# Design review: a minibinder for a bacterial MerR family regulator

The binder covers a mostly helical surface of a bacterial MerR family DNA-binding transcriptional regulator, where nonpolar side chains lie among charged ones. No experiments were used: both the structures and the effects on binding are computational predictions.

Target sequence: MSADKKEHFGISDLSKEFGITARTLRHYEDEGLLKPERRGSQRLYTAGDRVRLILILRGRAVGFSIPEIKEIITLYNQPTGVQAQRKLLLEKVETRRKLLLEKMSDLKHMLGELDALEKRVKNDAPSRKGTNRKRAPKRR

Starting binder, 67 residues: MEKIKVSDEKQAFMALLYNMNPPSGSSEEIYEKIKDDKEPTVEQLRKIFGDFLTEDQFNSFIEFLKE

Here is the predicted structure of the unmutated complex.
Amino acid sequence: MSADKKEHFGISDLSKEFGITARTLRHYEDEGLLKPERRGSQRLYTAGDRVRLILILRGRAVGFSIPEIKEIITLYNQPTGVQAQRKLLLEKVETRRKLLLEKMSDLKHMLGELDALEKRVKNDAPSRKGTNRKRAPKRR
Amino acid sequence: MEKIKVSDEKQAFMALLYNMNPPSGSSEEIYEKIKDDKEPTVEQLRKIFGDFLTEDQFNSFIEFLKE
Repeated sequence: MSADKKEHFGISDLSKEFGITARTLRHYEDEGLLKPERRGSQRLYTAGDRVRLILILRGRAVGFSIPEIKEIITLYNQPTGVQAQRKLLLEKVETRRKLLLEKMSDLKHMLGELDALEKRVKNDAPSRKGTNRKRAPKRR
Repeated sequence: MEKIKVSDEKQAFMALLYNMNPPSGSSEEIYEKIKDDKEPTVEQLRKIFGDFLTEDQFNSFIEFLKE
């Protein structure tokens, strides 16, 4: 039984597994998030690299940027206990939650402004003369 | 292999991976029992991480923890 059964993955293996492009994987390497070994022009990802990629993709799914994910991952490398690292991670999550709630409030406000504008425009043009069909655009 | 020895560094990574995924009630209870355990069983880890890792990914995770 060879060691290659689970020790190394090619870039296409991970690309297919996670539904991401090879360019994305190279980008994560350029950012220092993944450190595959090189065999000539080929990248060889270890089991550890696979697990790290899972973590990266989860961070992206909740909306963290690449720099934020680097910061989060770096927290576990500090010479502190697991409880301290857990606390620091929770602080990062709460900060992100607050930002998202603020963005949501802003979006609701902007939608309200659009609704008000739409009402004013509809009340301002009751008739269409000469050329048109009898109604507003059918877009919705 | 029933128990594995987990270094402090690997234990911190395990905590980060757990916290970045949605917890479940059963996963949370088991994790609380072993989060400070340096020698958790593979069965305990599977009950926690198998909720969001495929079998092959879990095997990679165990291999990584053992390094």

The binder's helix 1 lies against target Leu55, Arg58, Ile72 and Tyr76, while helix 4 faces target Glu17, Ala47, Arg50, Val51 and Ile54. Each candidate makes swaps in the baseline, the best binder so far.

## 1. D36L

With D36L, predicted association is strongly disfavored relative to the baseline. Binder Asp36 sits in a loop without steady target contact, and the candidate has no reliable pose. The contacts do not explain the loss.

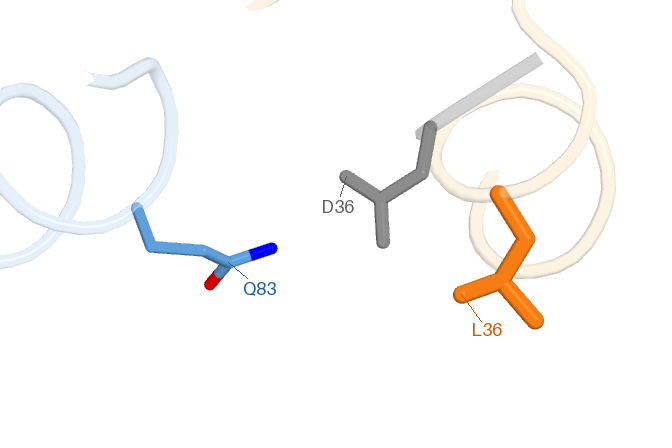
D36L overlaid on the baseline pose near target Gln83, with the old side chain gray, the new one orange and target residues blue. The close-ups each come from a single predicted structure, whose polar contacts are dashed; the text follows the consensus of the predictions, so the two can differ.

## 2. D8E/E9A/F13V/N21E

The binder bearing D8E/E9A/F13V/N21E is predicted to engage the target far less tightly, and its placement is uncertain. In the baseline, binder Asp8 and Glu9 only graze the target, but Phe13 rests on target Val51, Leu55 and Tyr76, and Asn21 hydrogen-bonds to target Arg58. Those last two swaps are plausible causes, though neither is isolated.

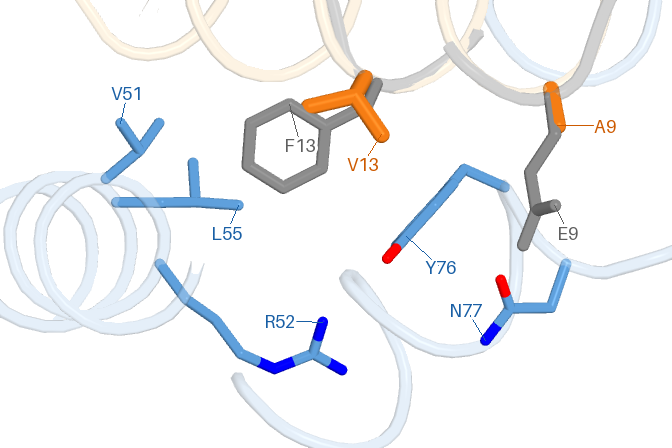
F13V and E9A overlaid on the baseline pose, with target Val51, Leu55 and Tyr76.

## 3. F13L

Following F13L, the target is expected to be bound worse than by the baseline. Leucine keeps this helix 1 position against target Leu55 and Tyr76 but no longer reaches Val51, suggesting that the ring spans the patch better. Binder Glu63 also moves away from target Ala47 and Glu7.

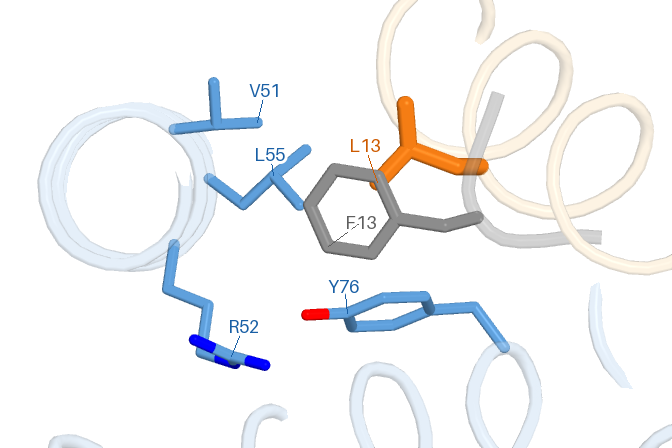
F13L beside target Val51, Leu55 and Tyr76.

## 4. D8Y/D36L/D56N/F64N

The D8Y/D36L/D56N/F64N candidate looks like a much worse binder in the prediction, with no dependable pose. It alters binder Asp56, which makes a backbone hydrogen bond with target Arg50, and Phe64, which covers target Gly48. D36L was already damaging alone, so little can be concluded about the other swaps.

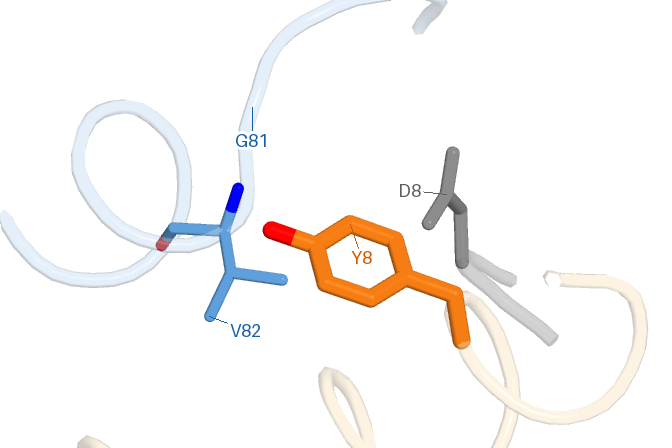
D8Y overlaid on the baseline pose near target Gly81 and Val82.

## 5. F13A

Carrying F13A, the binder is predicted to be weaker than the baseline. Alanine touches only target Tyr76. Binder Leu16 and Met20 also lose target Leu55, and Ala12 loses target Tyr76, so the phenylalanine probably helps seat helix 1 as a whole.

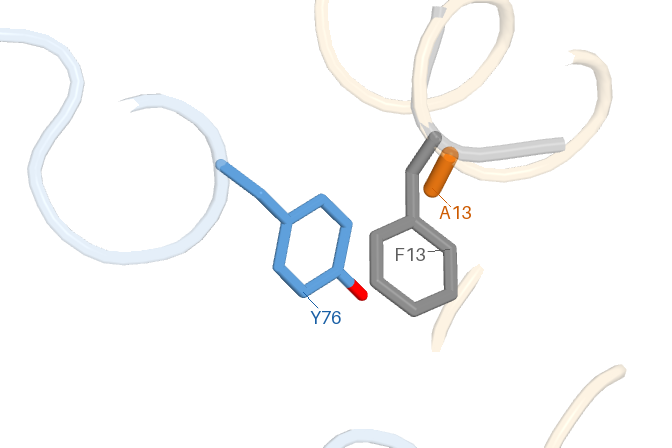
F13A beside target Tyr76, with the old binder overlaid on the new pose.

## 6. Q57L

Q57L sharply weakens predicted affinity. Binder Gln57, in helix 4, hydrogen-bonds to target Glu17 while lying against Ile54. The candidate cannot be placed reliably, plausibly because leucine offers the glutamate no polar partner.

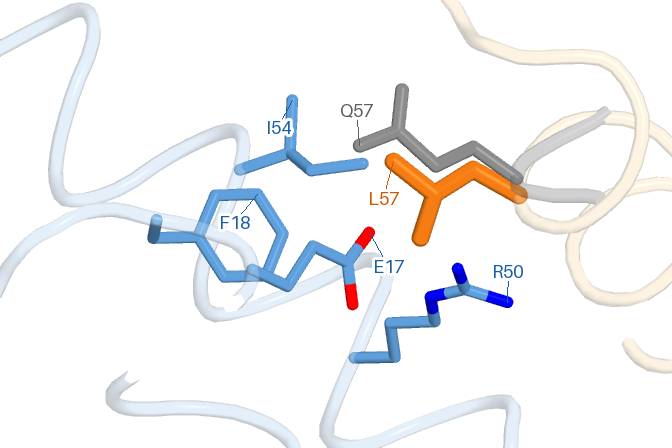
Q57L overlaid on the baseline pose, with target Glu17, Arg50 and Ile54.

## 7. A15V/L16S/L53V/Q57L

With A15V/L16S/L53V/Q57L, computed association is heavily disfavored and no clear pose emerges. Binder Ala15 has no steady contact, but Leu16 nestles against target Leu55, Ile72 and Leu89, and Leu53 against target Ile54. Shrinking these leucines could cost nonpolar contact, although Q57L alone may explain the result.

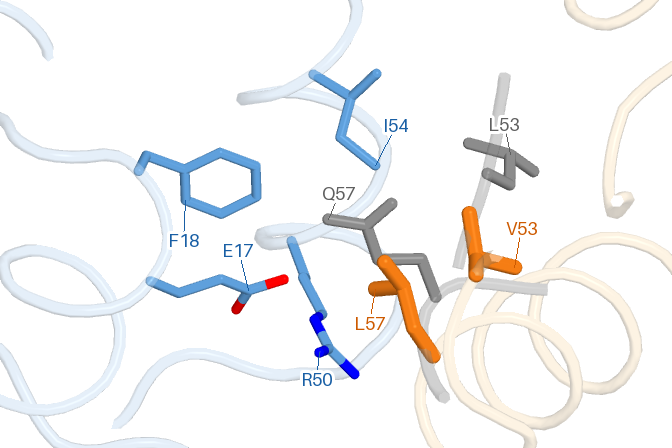
Q57L and L53V overlaid on the baseline pose, with target Glu17, Phe18 and Ile54.

## 8. F61L

The binder bearing F61L is predicted to engage the target more tightly, and it becomes the baseline. Leucine rests on target Val51, as phenylalanine did. Elsewhere, binder Glu63 no longer lies close to the like-charged target Glu7. The smaller side chain may let helix 4 settle better, but relief of repulsion is an incomplete explanation, since F13L also separated that pair.

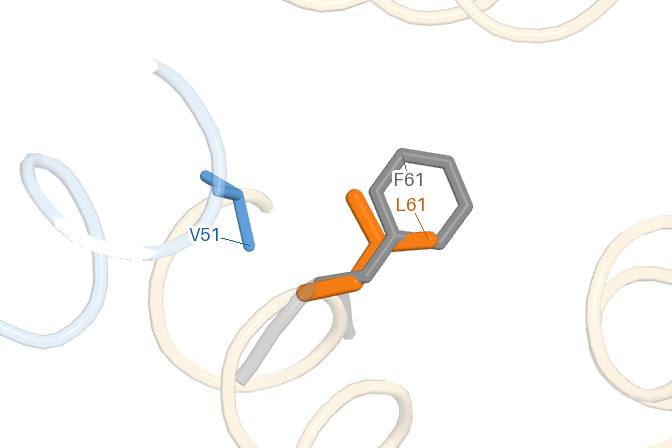
F61L beside target Val51.

## 9. A12Y/L16W/E32Y/E63Q

Following A12Y/L16W/E32Y/E63Q, the target is expected to be bound far worse. Binder Tyr12 adds target Leu75 to its Tyr76 contact, Trp16 keeps leucine's partners, Gln63 stays on target Ala47, and position 32 remains off the interface. These contacts do not account for the drop, though crowding by the new rings is possible.

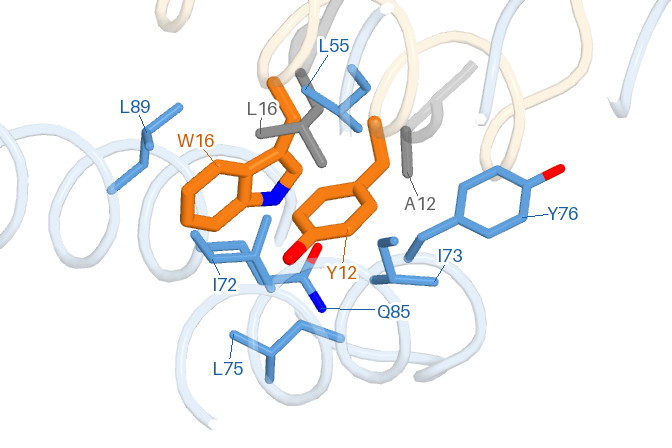
L16W and A12Y among target Leu55, Ile72, Leu75, Tyr76 and Leu89.

## 10. L16Y/D56E/Q57D/S60D

The L16Y/D56E/Q57D/S60D candidate models as a much worse binder, without a trustworthy pose. Binder Asp57 would put negative charge beside target Glu17, Tyr16 would bring a hydroxyl into a nonpolar patch, and both hydrogen-bond partners of target Arg50 change. Any of these could contribute.

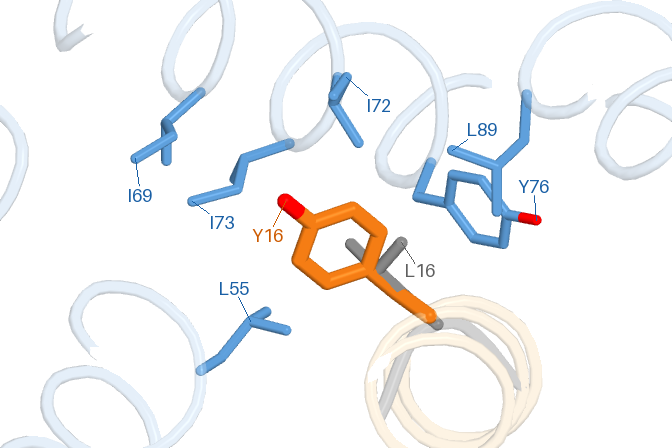
L16Y overlaid on the baseline pose, with target Leu55, Ile72, Tyr76 and Leu89.

## 11. A12F/L17F/D56E/S60E

Carrying A12F/L17F/D56E/S60E, the binder is predicted to be far weaker, and its position is unresolved. Helix 1 gains rings near target Tyr76 and Leu55, while glutamates replace binder Asp56 and Ser60. Acids might seem suited to target Arg50, but target Glu7 and Glu17 are also nearby. Bulk and charge cannot be separated here.

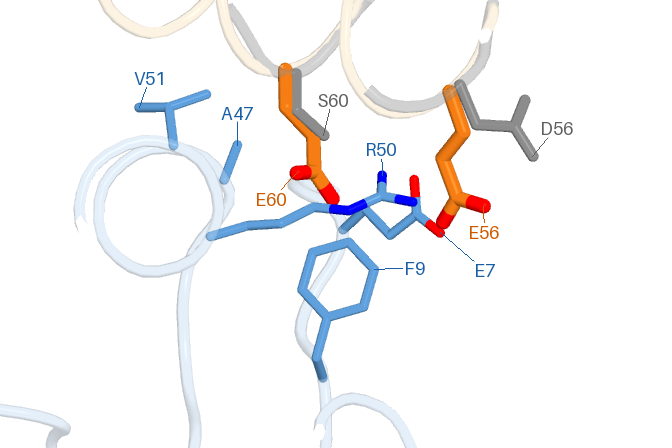
S60E and D56E overlaid on the baseline pose, with target Glu7, Ala47 and Arg50.

## 12. L17A

L17A greatly weakens predicted affinity and leaves no reliable pose. Binder Leu17 only brushes target Ile54 and Leu55 in this baseline, so direct contact hardly explains the loss. Its bulk may support the binder's own packing beneath the interface.

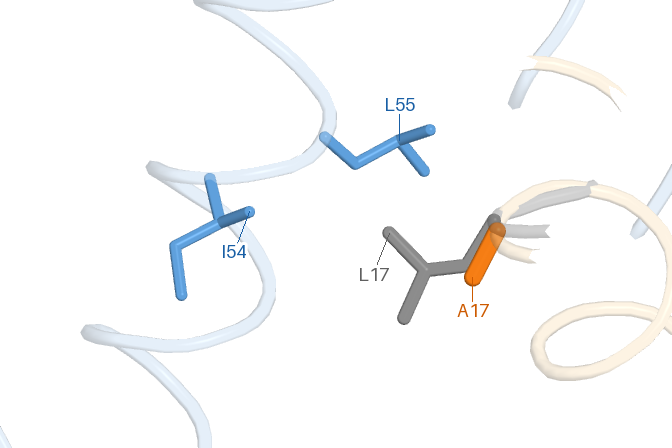
L17A overlaid on the baseline pose, with target Ile54 and Leu55.

## 13. L17M

With L17M, predicted association is about on par with the baseline, which keeps leucine. Methionine makes fuller contact with target Ile54 and Leu55 without a clear benefit. Position 17 seems to need enough nonpolar volume more than it needs extra target contact.

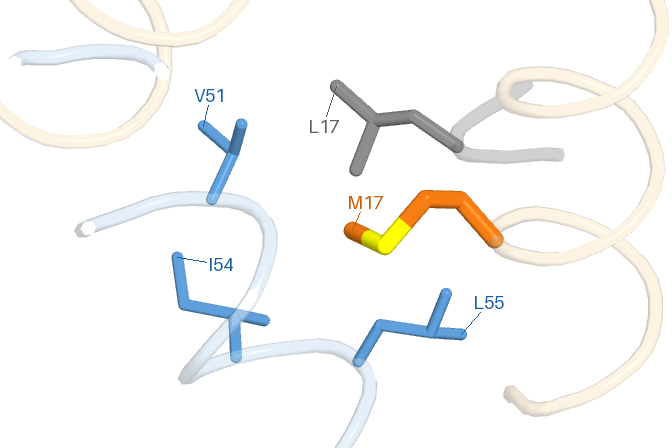
L17M beside target Val51, Ile54 and Leu55.

## 14. A12M/E32L/D56Y/F64M

The binder bearing A12M/E32L/D56Y/F64M is predicted to engage far less tightly, with no settled pose. Larger side chains arrive beside target Tyr76 and Arg50, and binder position 64 loses the ring that covered target Gly48 and Val51. Binder Glu32 had no steady contact. No single swap can be blamed.

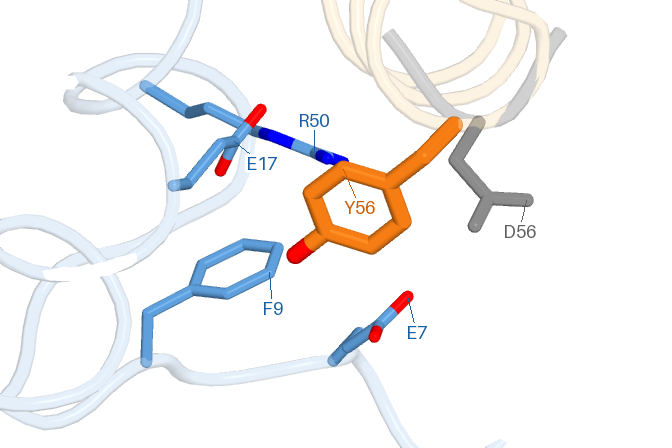
D56Y overlaid on the baseline pose, with target Glu7, Phe9, Glu17 and Arg50.

## 15. A12N/A15R/S27G/D56S

Following A12N/A15R/S27G/D56S, the target is expected to be bound better, and all four swaps enter the baseline. Binder Asn12 keeps alanine's contact with target Tyr76 and adds a hydrogen bond to its backbone. Ser56 retains the backbone hydrogen bond with target Arg50 and adds another bond to that residue. Binder Arg15 only skims Tyr76, and Gly27 has no steady contact.

Elsewhere, binder Asn19 now hydrogen-bonds to target Tyr76, and Gln57 leans on target Arg50. Better polar pairing at both sites is a reasonable explanation, but the credit belongs to the group.

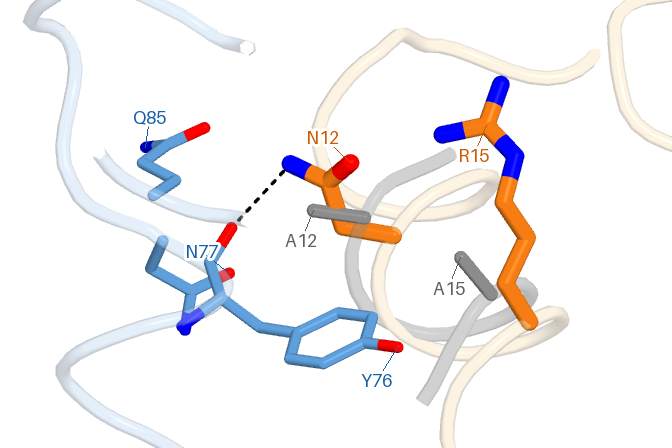
A12N and A15R near target Tyr76, Asn77 and Gln85.

## 16. I30V

The I30V candidate looks neither better nor worse in the prediction and is not carried forward. This helix 2 position has no steady target contact with either side chain, and the binder apparently tolerates losing a methyl group there.

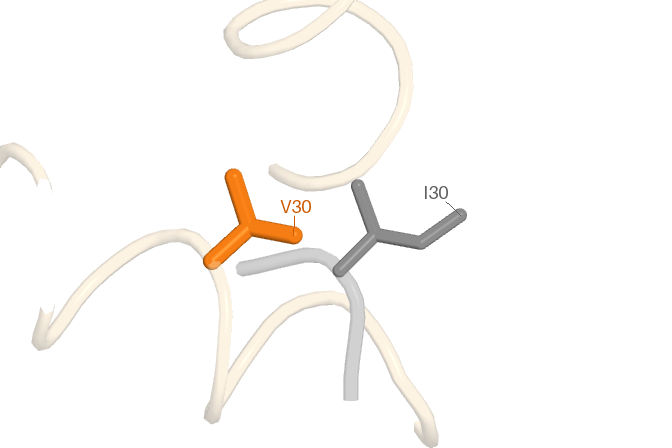
I30V, with no target residue close enough to draw.

## 17. S56R/L61M/E63R/F64W

Carrying S56R/L61M/E63R/F64W, the binder is predicted to be much weaker. Binder Arg56 and Arg63 both bring positive charge close to target Arg50, and the hydrogen bonds from position 56 disappear. Met61 stays on target Val51, while Trp64 gains target Ala47 and loses Arg52. Binder Asn19 also loses its bond to target Tyr76. Repulsion is a likely contributor, though it is not isolated.

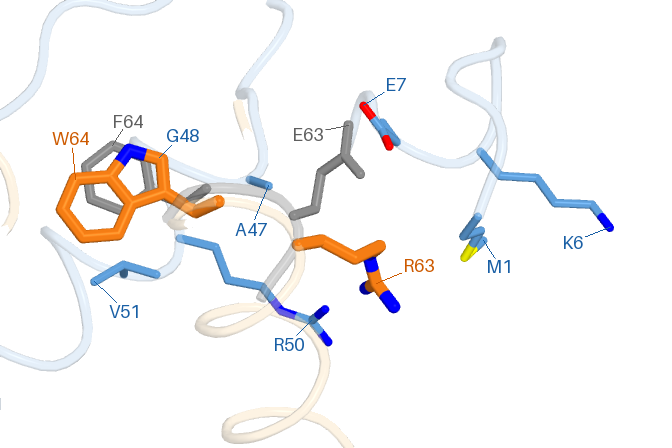
F64W and E63R with target Glu7, Ala47, Gly48, Arg50 and Val51.

## 18. Q57F

Q57F severely weakens predicted affinity, and no convincing pose remains. Like leucine, phenylalanine cannot replace binder Gln57's hydrogen bond to target Glu17. Both results suggest that nonpolar contact with target Ile54 is not enough here.

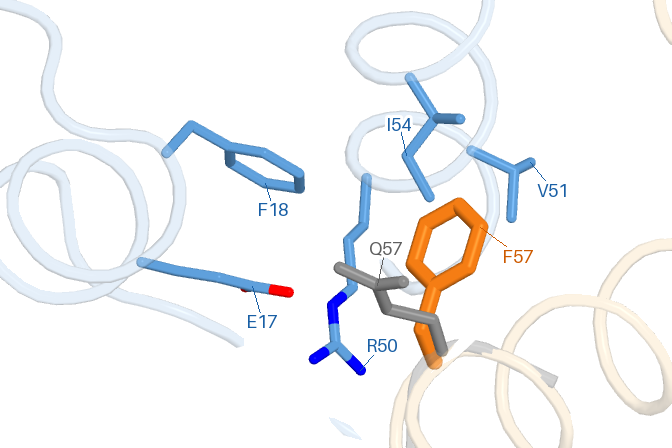
Q57F overlaid on the baseline pose, with target Glu17, Phe18, Arg50 and Ile54.

## The resulting design

The best design is candidate 15, which carries A12N/A15R/S27G/D56S/F61L. It is predicted to bind far better than the start, with a confidently modelled interface.

Final sequence: MEKIKVSDEKQNFMRLLYNMNPPSGSGEEIYEKIKDDKEPTVEQLRKIFGDFLTESQFNSLIEFLKE

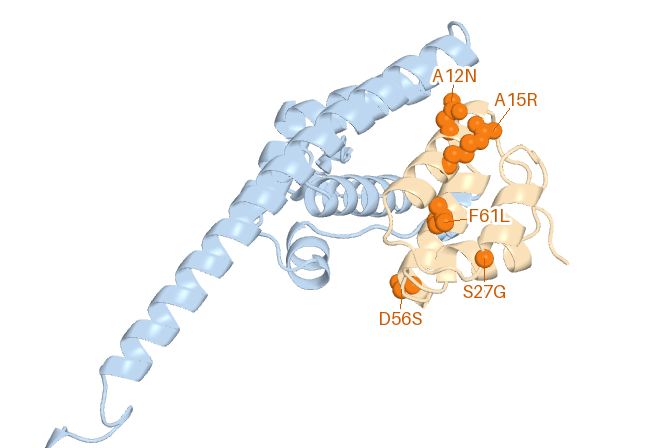
The final complex, with the target pale blue, the binder pale orange and side chains that differ from the start as orange spheres.

## What the predictions favor

The predictions favor a nonpolar center over target Val51, Ile54, Leu55 and Ile72. Binder position 13 prefers phenylalanine to leucine or alanine, position 17 takes leucine or methionine, and position 61 prefers leucine to phenylalanine. Binder Leu16, Met20, Leu53 and Phe64 complete this surface, though none was changed alone.

Around it, the favored design places neutral hydrogen-bonding side chains: binder Gln57 against target Glu17, Ser56 and Ser60 against target Arg50, and Asn12 and Asn19 against target Tyr76. Gln57 has the clearest individual support. Binder Glu67 also forms a salt bridge with target Lys6.

The predictions argue against nonpolar replacements for binder Gln57, shrinking Phe13, alanine at 17 and leucine in place of Asp36. On evidence from combined swaps only, they also discourage bulky residues at binder positions 12 and 16, and arginines or added acids around target Arg50.